Designing a minibinder for a Clostridium tetratricopeptide repeat protein

An arginine sits in a loop of this Clostridium tetratricopeptide repeat protein, offering a binder a positive charge, hydrogen bond donors and a long side chain to lean against. Several lysines follow it, while another part of the site presents a tyrosine and a pair of glutamates.

The target sequence: MRIFNFLKKKPTESFSIDQNFDDDQQTYTDNICIDEENGYEANKKAMAFEKNGNIEKAIELYEESINYNFDGNGPYDRLAILYRKQKDYKNEIRVLNKAIDVFSYLETNSPRKDVPIKLNKFKERLSKAIELQKNNITE

The starting minibinder, 77 residues long: MLTKEEKYQRILEIIRELAKEDAEDYIKDPEEVRATIETVADMLPPDASPEFIAEAFFFYLLYPGEGIFKKRFGKEQ

That arginine is the target's R112. The starting binder lays helix 3 along the target's stretch from R112 to K121, while helices 4 and 5 also reach the region around target Y40. Every structure and binding outcome here is computed, and none comes from an experiment. Each step modifies the best design so far and is judged against it, and substitutions carry forward only when they improve the prediction.

Step 1. Binder F58, in helix 4, has no stable contact with the target. What does F58V do to complex formation?

Prediction: Complex formation is disfavoured. Valine makes no lasting contact either, but the binder shifts on the target. The larger ring may support the binder's own fold, though the contacts cannot show this.

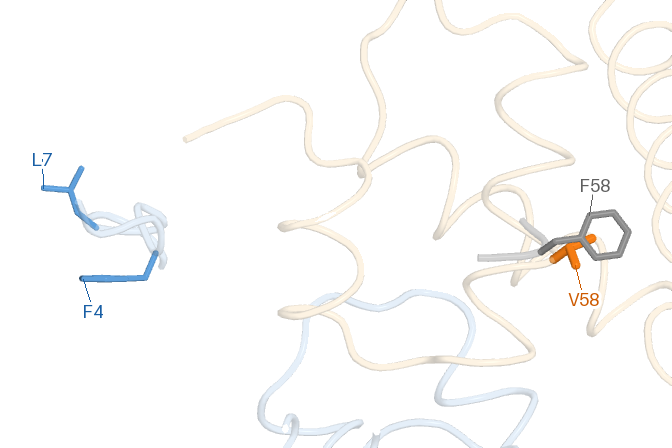
F58V near target F4 and L7, with the old side chain in gray, the new one in orange and target residues in blue. In every panel, a dashed line is a polar contact in that particular model; the text goes by what most predictions agree on, which may be fewer bonds.

Step 2. Binder L62, also in helix 4, rests against target M47. Is binding enhanced by L62T?

Prediction: No, it is diminished. Threonine still meets M47, but the pose moves: binder E32 reaches target I117, and binder E31 loses its salt bridge to target K121. A shorter, more polar side chain is probably a poorer partner for methionine.

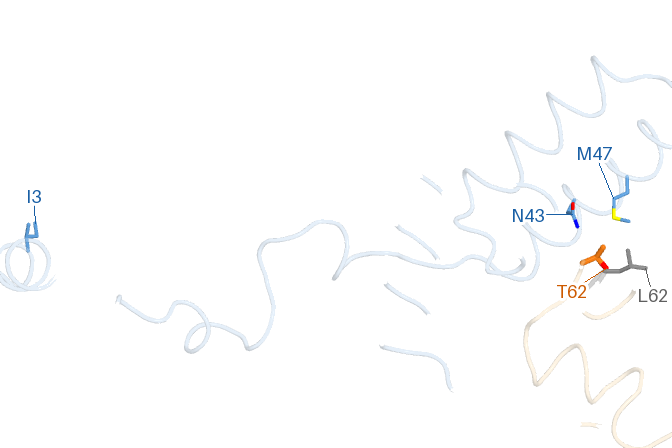
L62T with target I3, N43 and M47.

Step 3. Binder Y60, in helix 4, hydrogen bonds to target R112 and D114, while the backbone of binder G67, in helix 5, bonds to target E36. Does Y60D/G67N strengthen the binder's hold?

Prediction: No, binding gets much weaker, and the binder can no longer be placed reliably. Aspartate lacks tyrosine's reach and may be repelled by D114, but either substitution could be responsible.

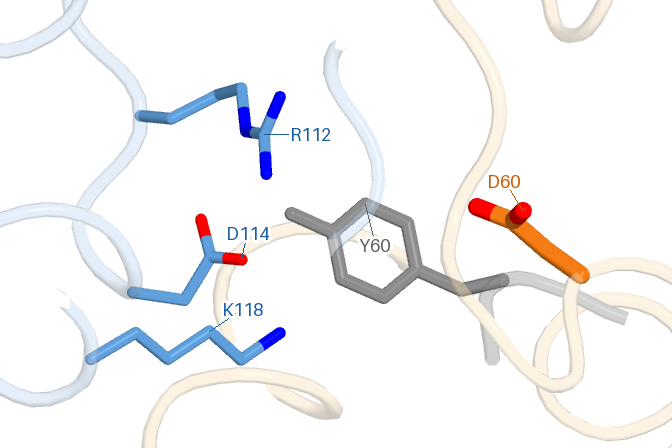
Y60D with target R112, D114 and K118.

Step 4. Binder L62 touches target M47, whereas Q77, at the binder's tail, has no regular partner. How does L62V/Q77D affect complex formation?

Prediction: Complex formation is disfavoured. Valine meets target Y40 instead of M47, and the tail stays unengaged. Losing leucine's reach is a plausible cause, although the two substitutions are not separated.

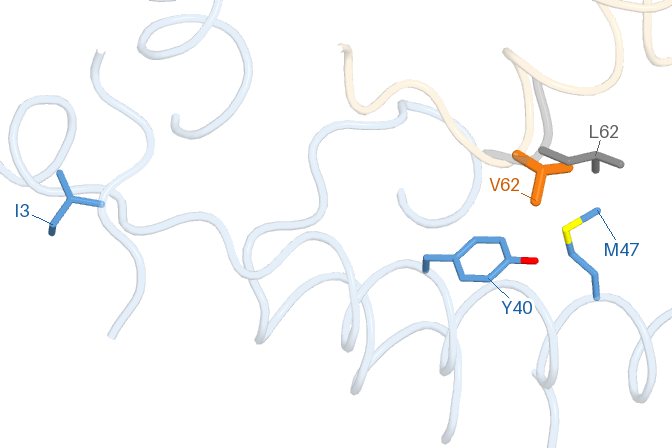
L62V with target I3, Y40 and M47.

Step 5. Binder E32, in helix 3, lies against target K118, close to the like charge of target D77. Is binding enhanced by E32R?

Prediction: No, it is greatly diminished, and no dependable binding arrangement emerges. Arginine might seem to suit D77, but the target's K118 and K121 are nearby too, and their positive charges may count for more.

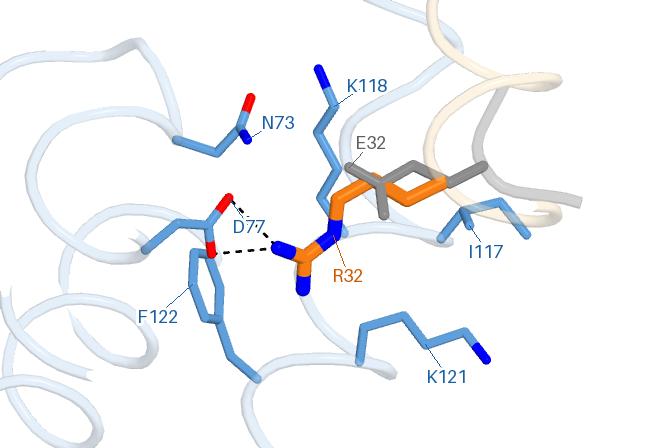
E32R among target N73, D77, K118 and K121.

Step 6. Binder A56, in helix 4, makes no consistent target contact. Does A56S tighten the binder's hold?

Prediction: Yes, it strengthens binding, and A56S is carried forward. Serine has no consistent partner either, but the pose shifts. The benefit seems indirect, perhaps a change in how helix 4 is seated, and no contact at this position explains it.

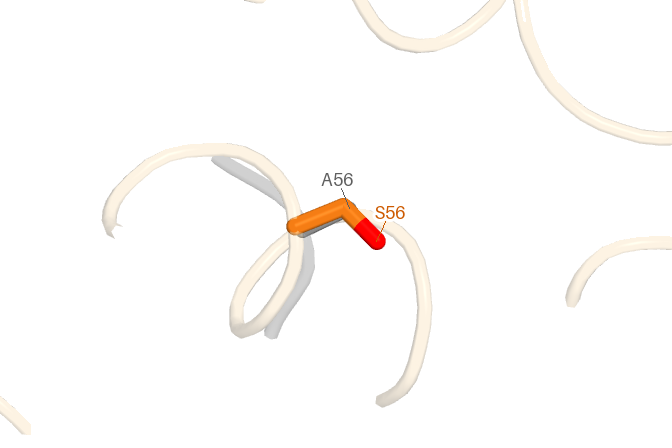
A56S, with no target residue near enough to draw.

Step 7. In the best design so far, Y63 of helix 4 lies against target E36, E37 and Y40. What does Y63E do to complex formation?

Prediction: Complex formation is strongly disfavoured. Glutamate keeps only the Y40 contact, and binder G65 loses its backbone hydrogen bond to target E36. Repulsion from the two target glutamates is the likely reason.

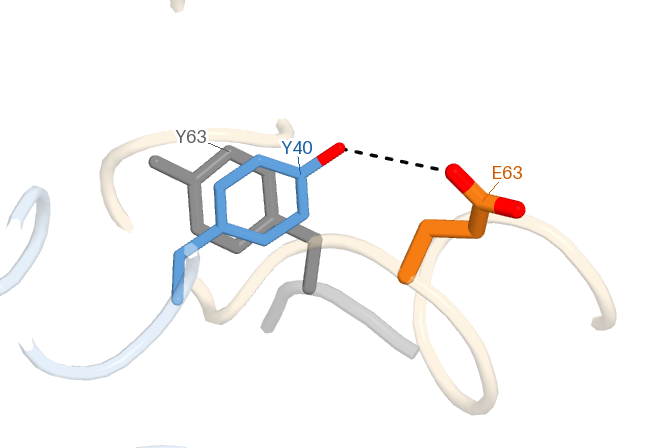
Y63E beside target Y40, with the old binder laid onto the new pose.

Step 8. Binder T39, in helix 3, nestles against target R112 and D114 and hydrogen bonds to the D114 backbone. Is binding enhanced by T39A?

Prediction: No, it is diminished. Alanine only grazes that stretch. As the binder shifts, its E32 replaces E31 in the salt bridge to target K121, and its G65 releases target E36. Threonine's hydroxyl probably helps anchor helix 3.

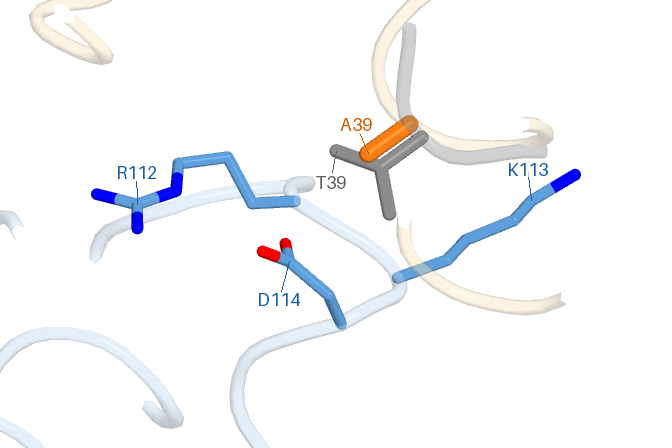
T39A with target R112, K113 and D114, the old binder overlaid on the new pose.

Step 9. Binder D42, further along helix 3, forms a salt bridge with target K113. Does D42Y strengthen the binder's hold?

Prediction: No, binding gets much weaker. Tyrosine finds no lasting partner, binder Y60 stops leaning on target R112, and binder G65 loses its bond to target E36. A neutral ring apparently cannot replace the charge pair.

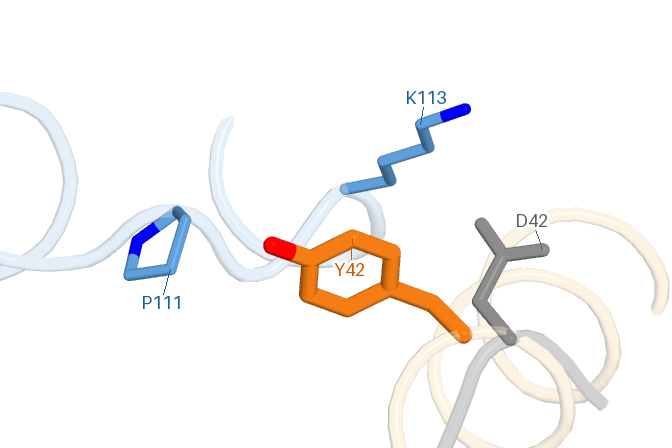
D42Y near target P111 and K113.

Step 10. Binder E32 now hydrogen bonds to target N73, while still touching target K118 and lying near target D77. How does E32Y affect complex formation?

Prediction: Complex formation is strongly disfavoured. Tyrosine keeps the N73 and K118 contacts, but the pose moves, breaking the links from binder E31 to target K121 and from binder T36 to target K118. Taken with E32R, this suggests a need for negative charge, modest size or both.

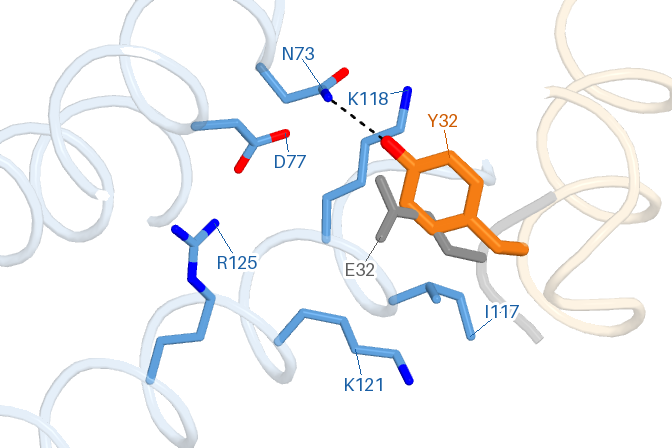
E32Y among target N73, D77, K118 and K121.

Step 11. Binder D42 pairs with the positive charge of target K113. Is binding enhanced by D42R?

Prediction: No, it is sharply diminished, leaving the binder's position uncertain. Arginine presumably turns attraction into repulsion. Like tyrosine, it also removes the acid that the lysine pairs with.

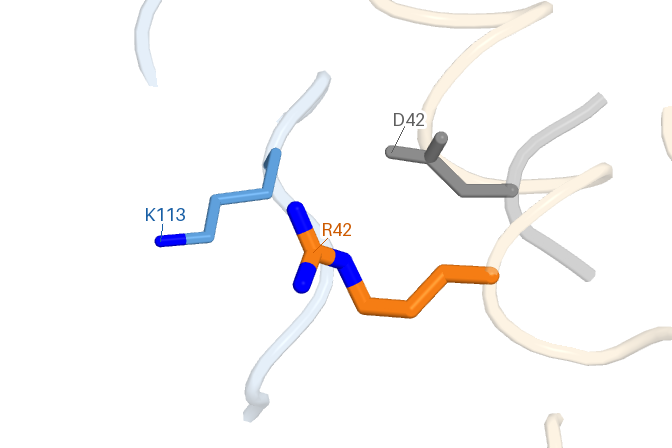
D42R beside target K113.

Step 12. Binder L61, in helix 4, brushes target N73 and K118, and G65, in the following loop, bonds through its backbone to target E36. Does L61Q/G65V tighten the binder's hold?

Prediction: No, binding gets far weaker. Glutamine makes only glancing contacts, while valine presses on target E36 and F70 without the hydrogen bond. Binder E31 also loses its bridge to target K121. A branched residue may strain a turn suited to glycine, though L61Q could contribute.

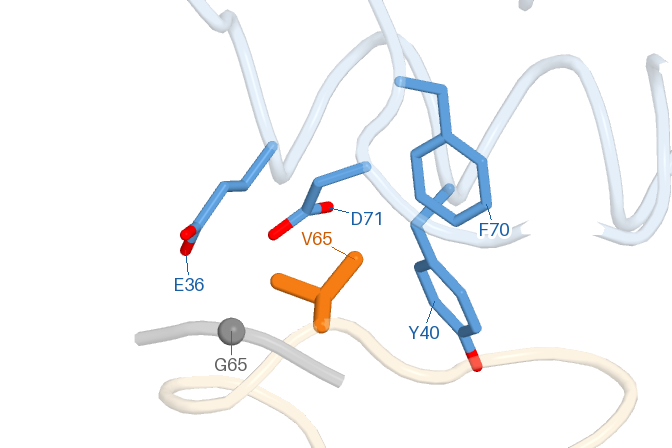
G65V with target E36, Y40, F70 and D71.

Step 13. Binder Y63 contacts target E36, E37 and Y40. What does Y63R do to complex formation?

Prediction: Complex formation is essentially unaffected, so tyrosine stays. Arginine retains only Y40, and binder E31 loses its bridge to target K121. Glutamate keeps that same Y40 contact yet fares much worse, which suggests that this acidic patch tolerates losing the ring but not gaining a negative charge.

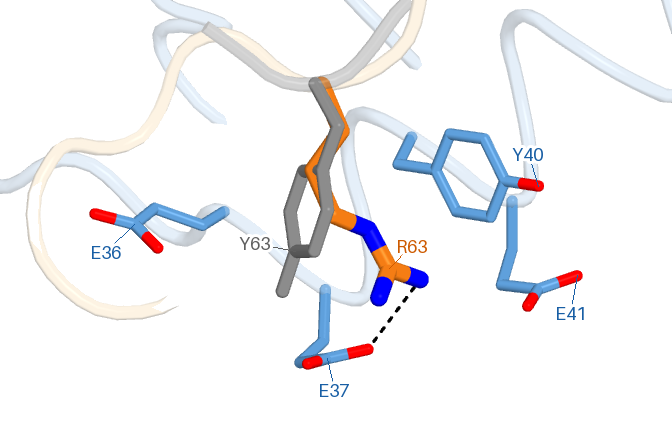
Y63R with target E36, E37, Y40 and E41.

Step 14. Binder L62 now sits against both Y40 and M47 of the target. Is binding enhanced by L62A?

Prediction: No, it is greatly diminished. Alanine scarcely reaches Y40 and misses M47, and new hydrogen bonds elsewhere, including one from binder E66 to target S110, do not compensate. Alongside the threonine and valine results, this points to a need for leucine's hydrophobic bulk.

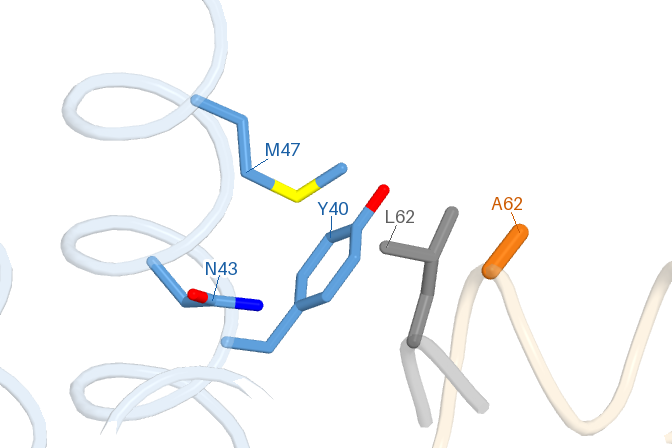
L62A with target Y40, N43 and M47.

Step 15. Binder D29, in the loop before helix 3, forms a salt bridge with target K121, and binder T39 bonds to the backbone of target D114. Does D29W/T39V strengthen the binder's hold?

Prediction: No, binding gets much weaker. Tryptophan lies along target K121 and R125, and valine touches target K113 and D114. Both polar interactions vanish, as does binder E31's bridge to K121. Nonpolar contact seems a poor exchange, but each substitution's share is unknown.

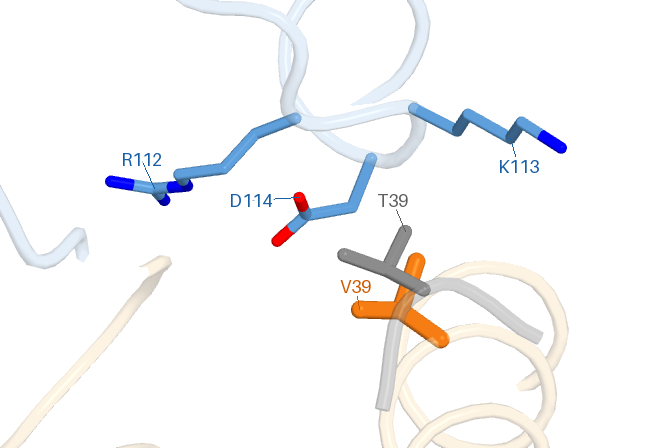
T39V with target R112, K113 and D114.

Step 16. Binder G65 makes its backbone hydrogen bond to target E36. How does G65H affect complex formation?

Prediction: Complex formation is disfavoured. Histidine touches E36 and gains a hydrogen bond to target D71, but the backbone bond disappears, as it does with valine. Glycine's flexibility may be what allows that bond.

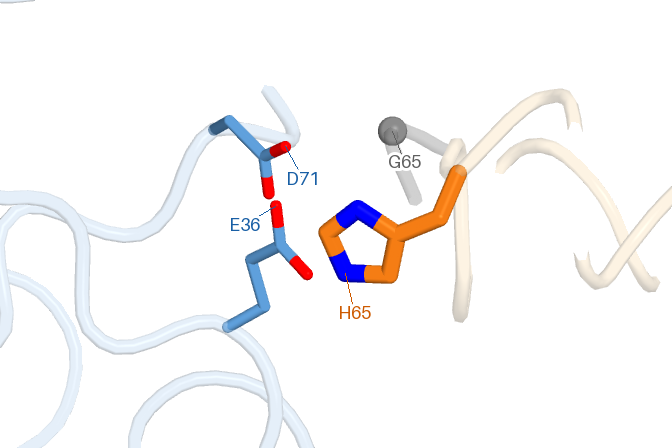
G65H with target E36 and D71.

Step 17. Binder A35, in helix 3, tucks against target D114 and I117, while binder Y60 both touches and hydrogen bonds to target R112 and D114. Is binding enhanced by A35I/Y60F?

Prediction: No, it is severely diminished, and the complex cannot be modelled with confidence. Phenylalanine lacks tyrosine's hydrogen-bonding hydroxyl, and isoleucine may crowd a tight spot. Either could account for the loss.

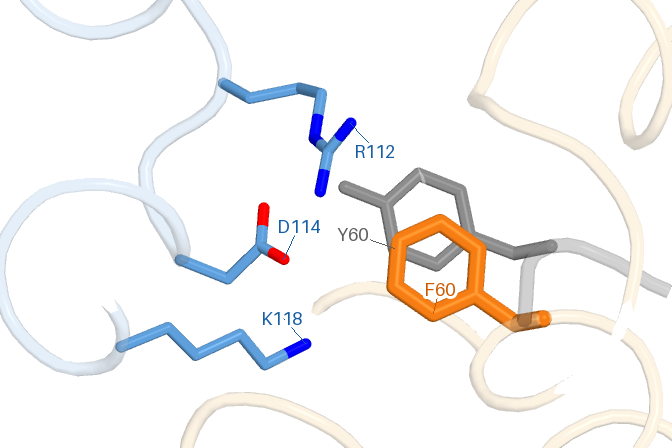
Y60F with target R112, D114 and K118.

Step 18. Binder Y60 bonds to target R112 and D114, and binder Y63 meets target E36, E37 and Y40. Does Y60L/Y63R tighten the binder's hold?

Prediction: No, binding gets far weaker, with no trustworthy placement of the binder. Since Y63R alone changes little, Y60L is the likely cause. Leucine's side chain cannot supply tyrosine's hydrogen bonds, and every replacement tried here removes that hydroxyl.

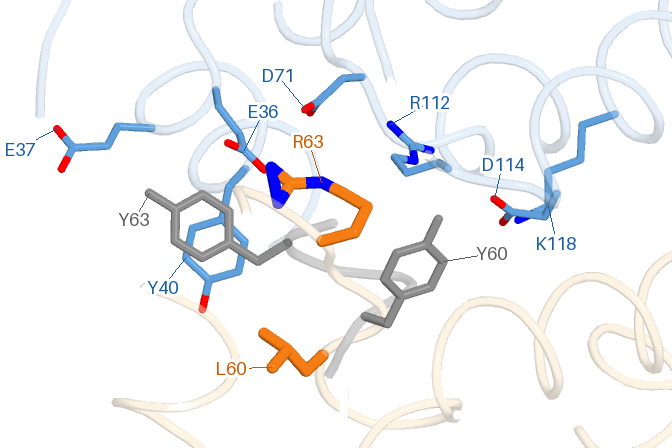
Y60L/Y63R laid onto the earlier design's pose, with target residues including E36, E37, Y40, R112 and D114.

Step 19. Binder A23, in helix 2, has no persistent target contact, while P64, in the loop after helix 4, rests on target D71, G72 and R112. What does A23Q/P64A do to complex formation?

Prediction: Complex formation is favoured, and both substitutions are kept. Glutamine remains unengaged, and alanine just skims target Y40, F70 and G72. The pose shifts so that binder E32 moves away from target D77 and takes over from binder E31 in bridging to target K121. Removing proline may let the loop settle differently, but neither substitution is tested alone.

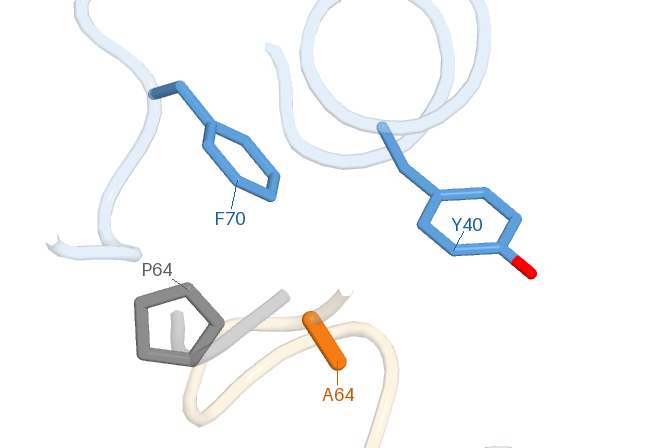
P64A with target Y40 and F70, the old binder overlaid on the new pose.

The best design overall carries A23Q/A56S/P64A and is predicted to bind far better than the starting one.

Its sequence: MLTKEEKYQRILEIIRELAKEDQEDYIKDPEEVRATIETVADMLPPDASPEFIAESFFFYLLYAGEGIFKKRFGKEQ

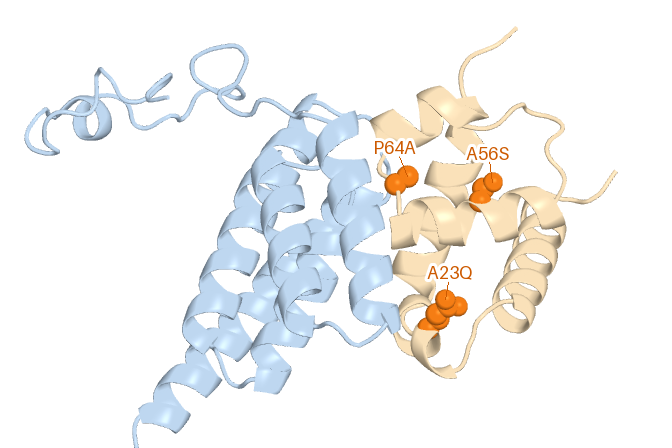
The whole final complex, with the target in pale blue, the binder in pale orange and the A23Q/A56S/P64A side chains as orange spheres.

So what does this target want? At its R112 and D114, the predictions favour hydroxyl groups, supplied by binder T39 and Y60. Around them they favour acids facing lysines: binder D42 for target K113, binder E32 for target K118 and K121, and probably binder D29 for K121 as well. Small A35 fits beside target D114, although it, like D29, is only varied in a pair.

Near target Y40, the predictions favour leucine at binder position 62, tyrosine or arginine at 63, and glycine at 65. Those preferences come from earlier poses. In the final model, binder L62 and Y63 bond through their backbones to target N43, binder E66 and G67 do likewise to target D71, binder F59 and I68 cover target Y40, and binder K71 pairs with target E36 and E37. Positions with little direct contact matter too, with the predictions favouring binder F58, S56 and the combination of Q23 and A64.

The changes to avoid, by these predictions, are arginine or tyrosine in place of the binder's acids at 32 and 42, a negative charge at 63, a smaller residue at 62, a bulky one at 65, and loss of the hydroxyls at 39 and 60.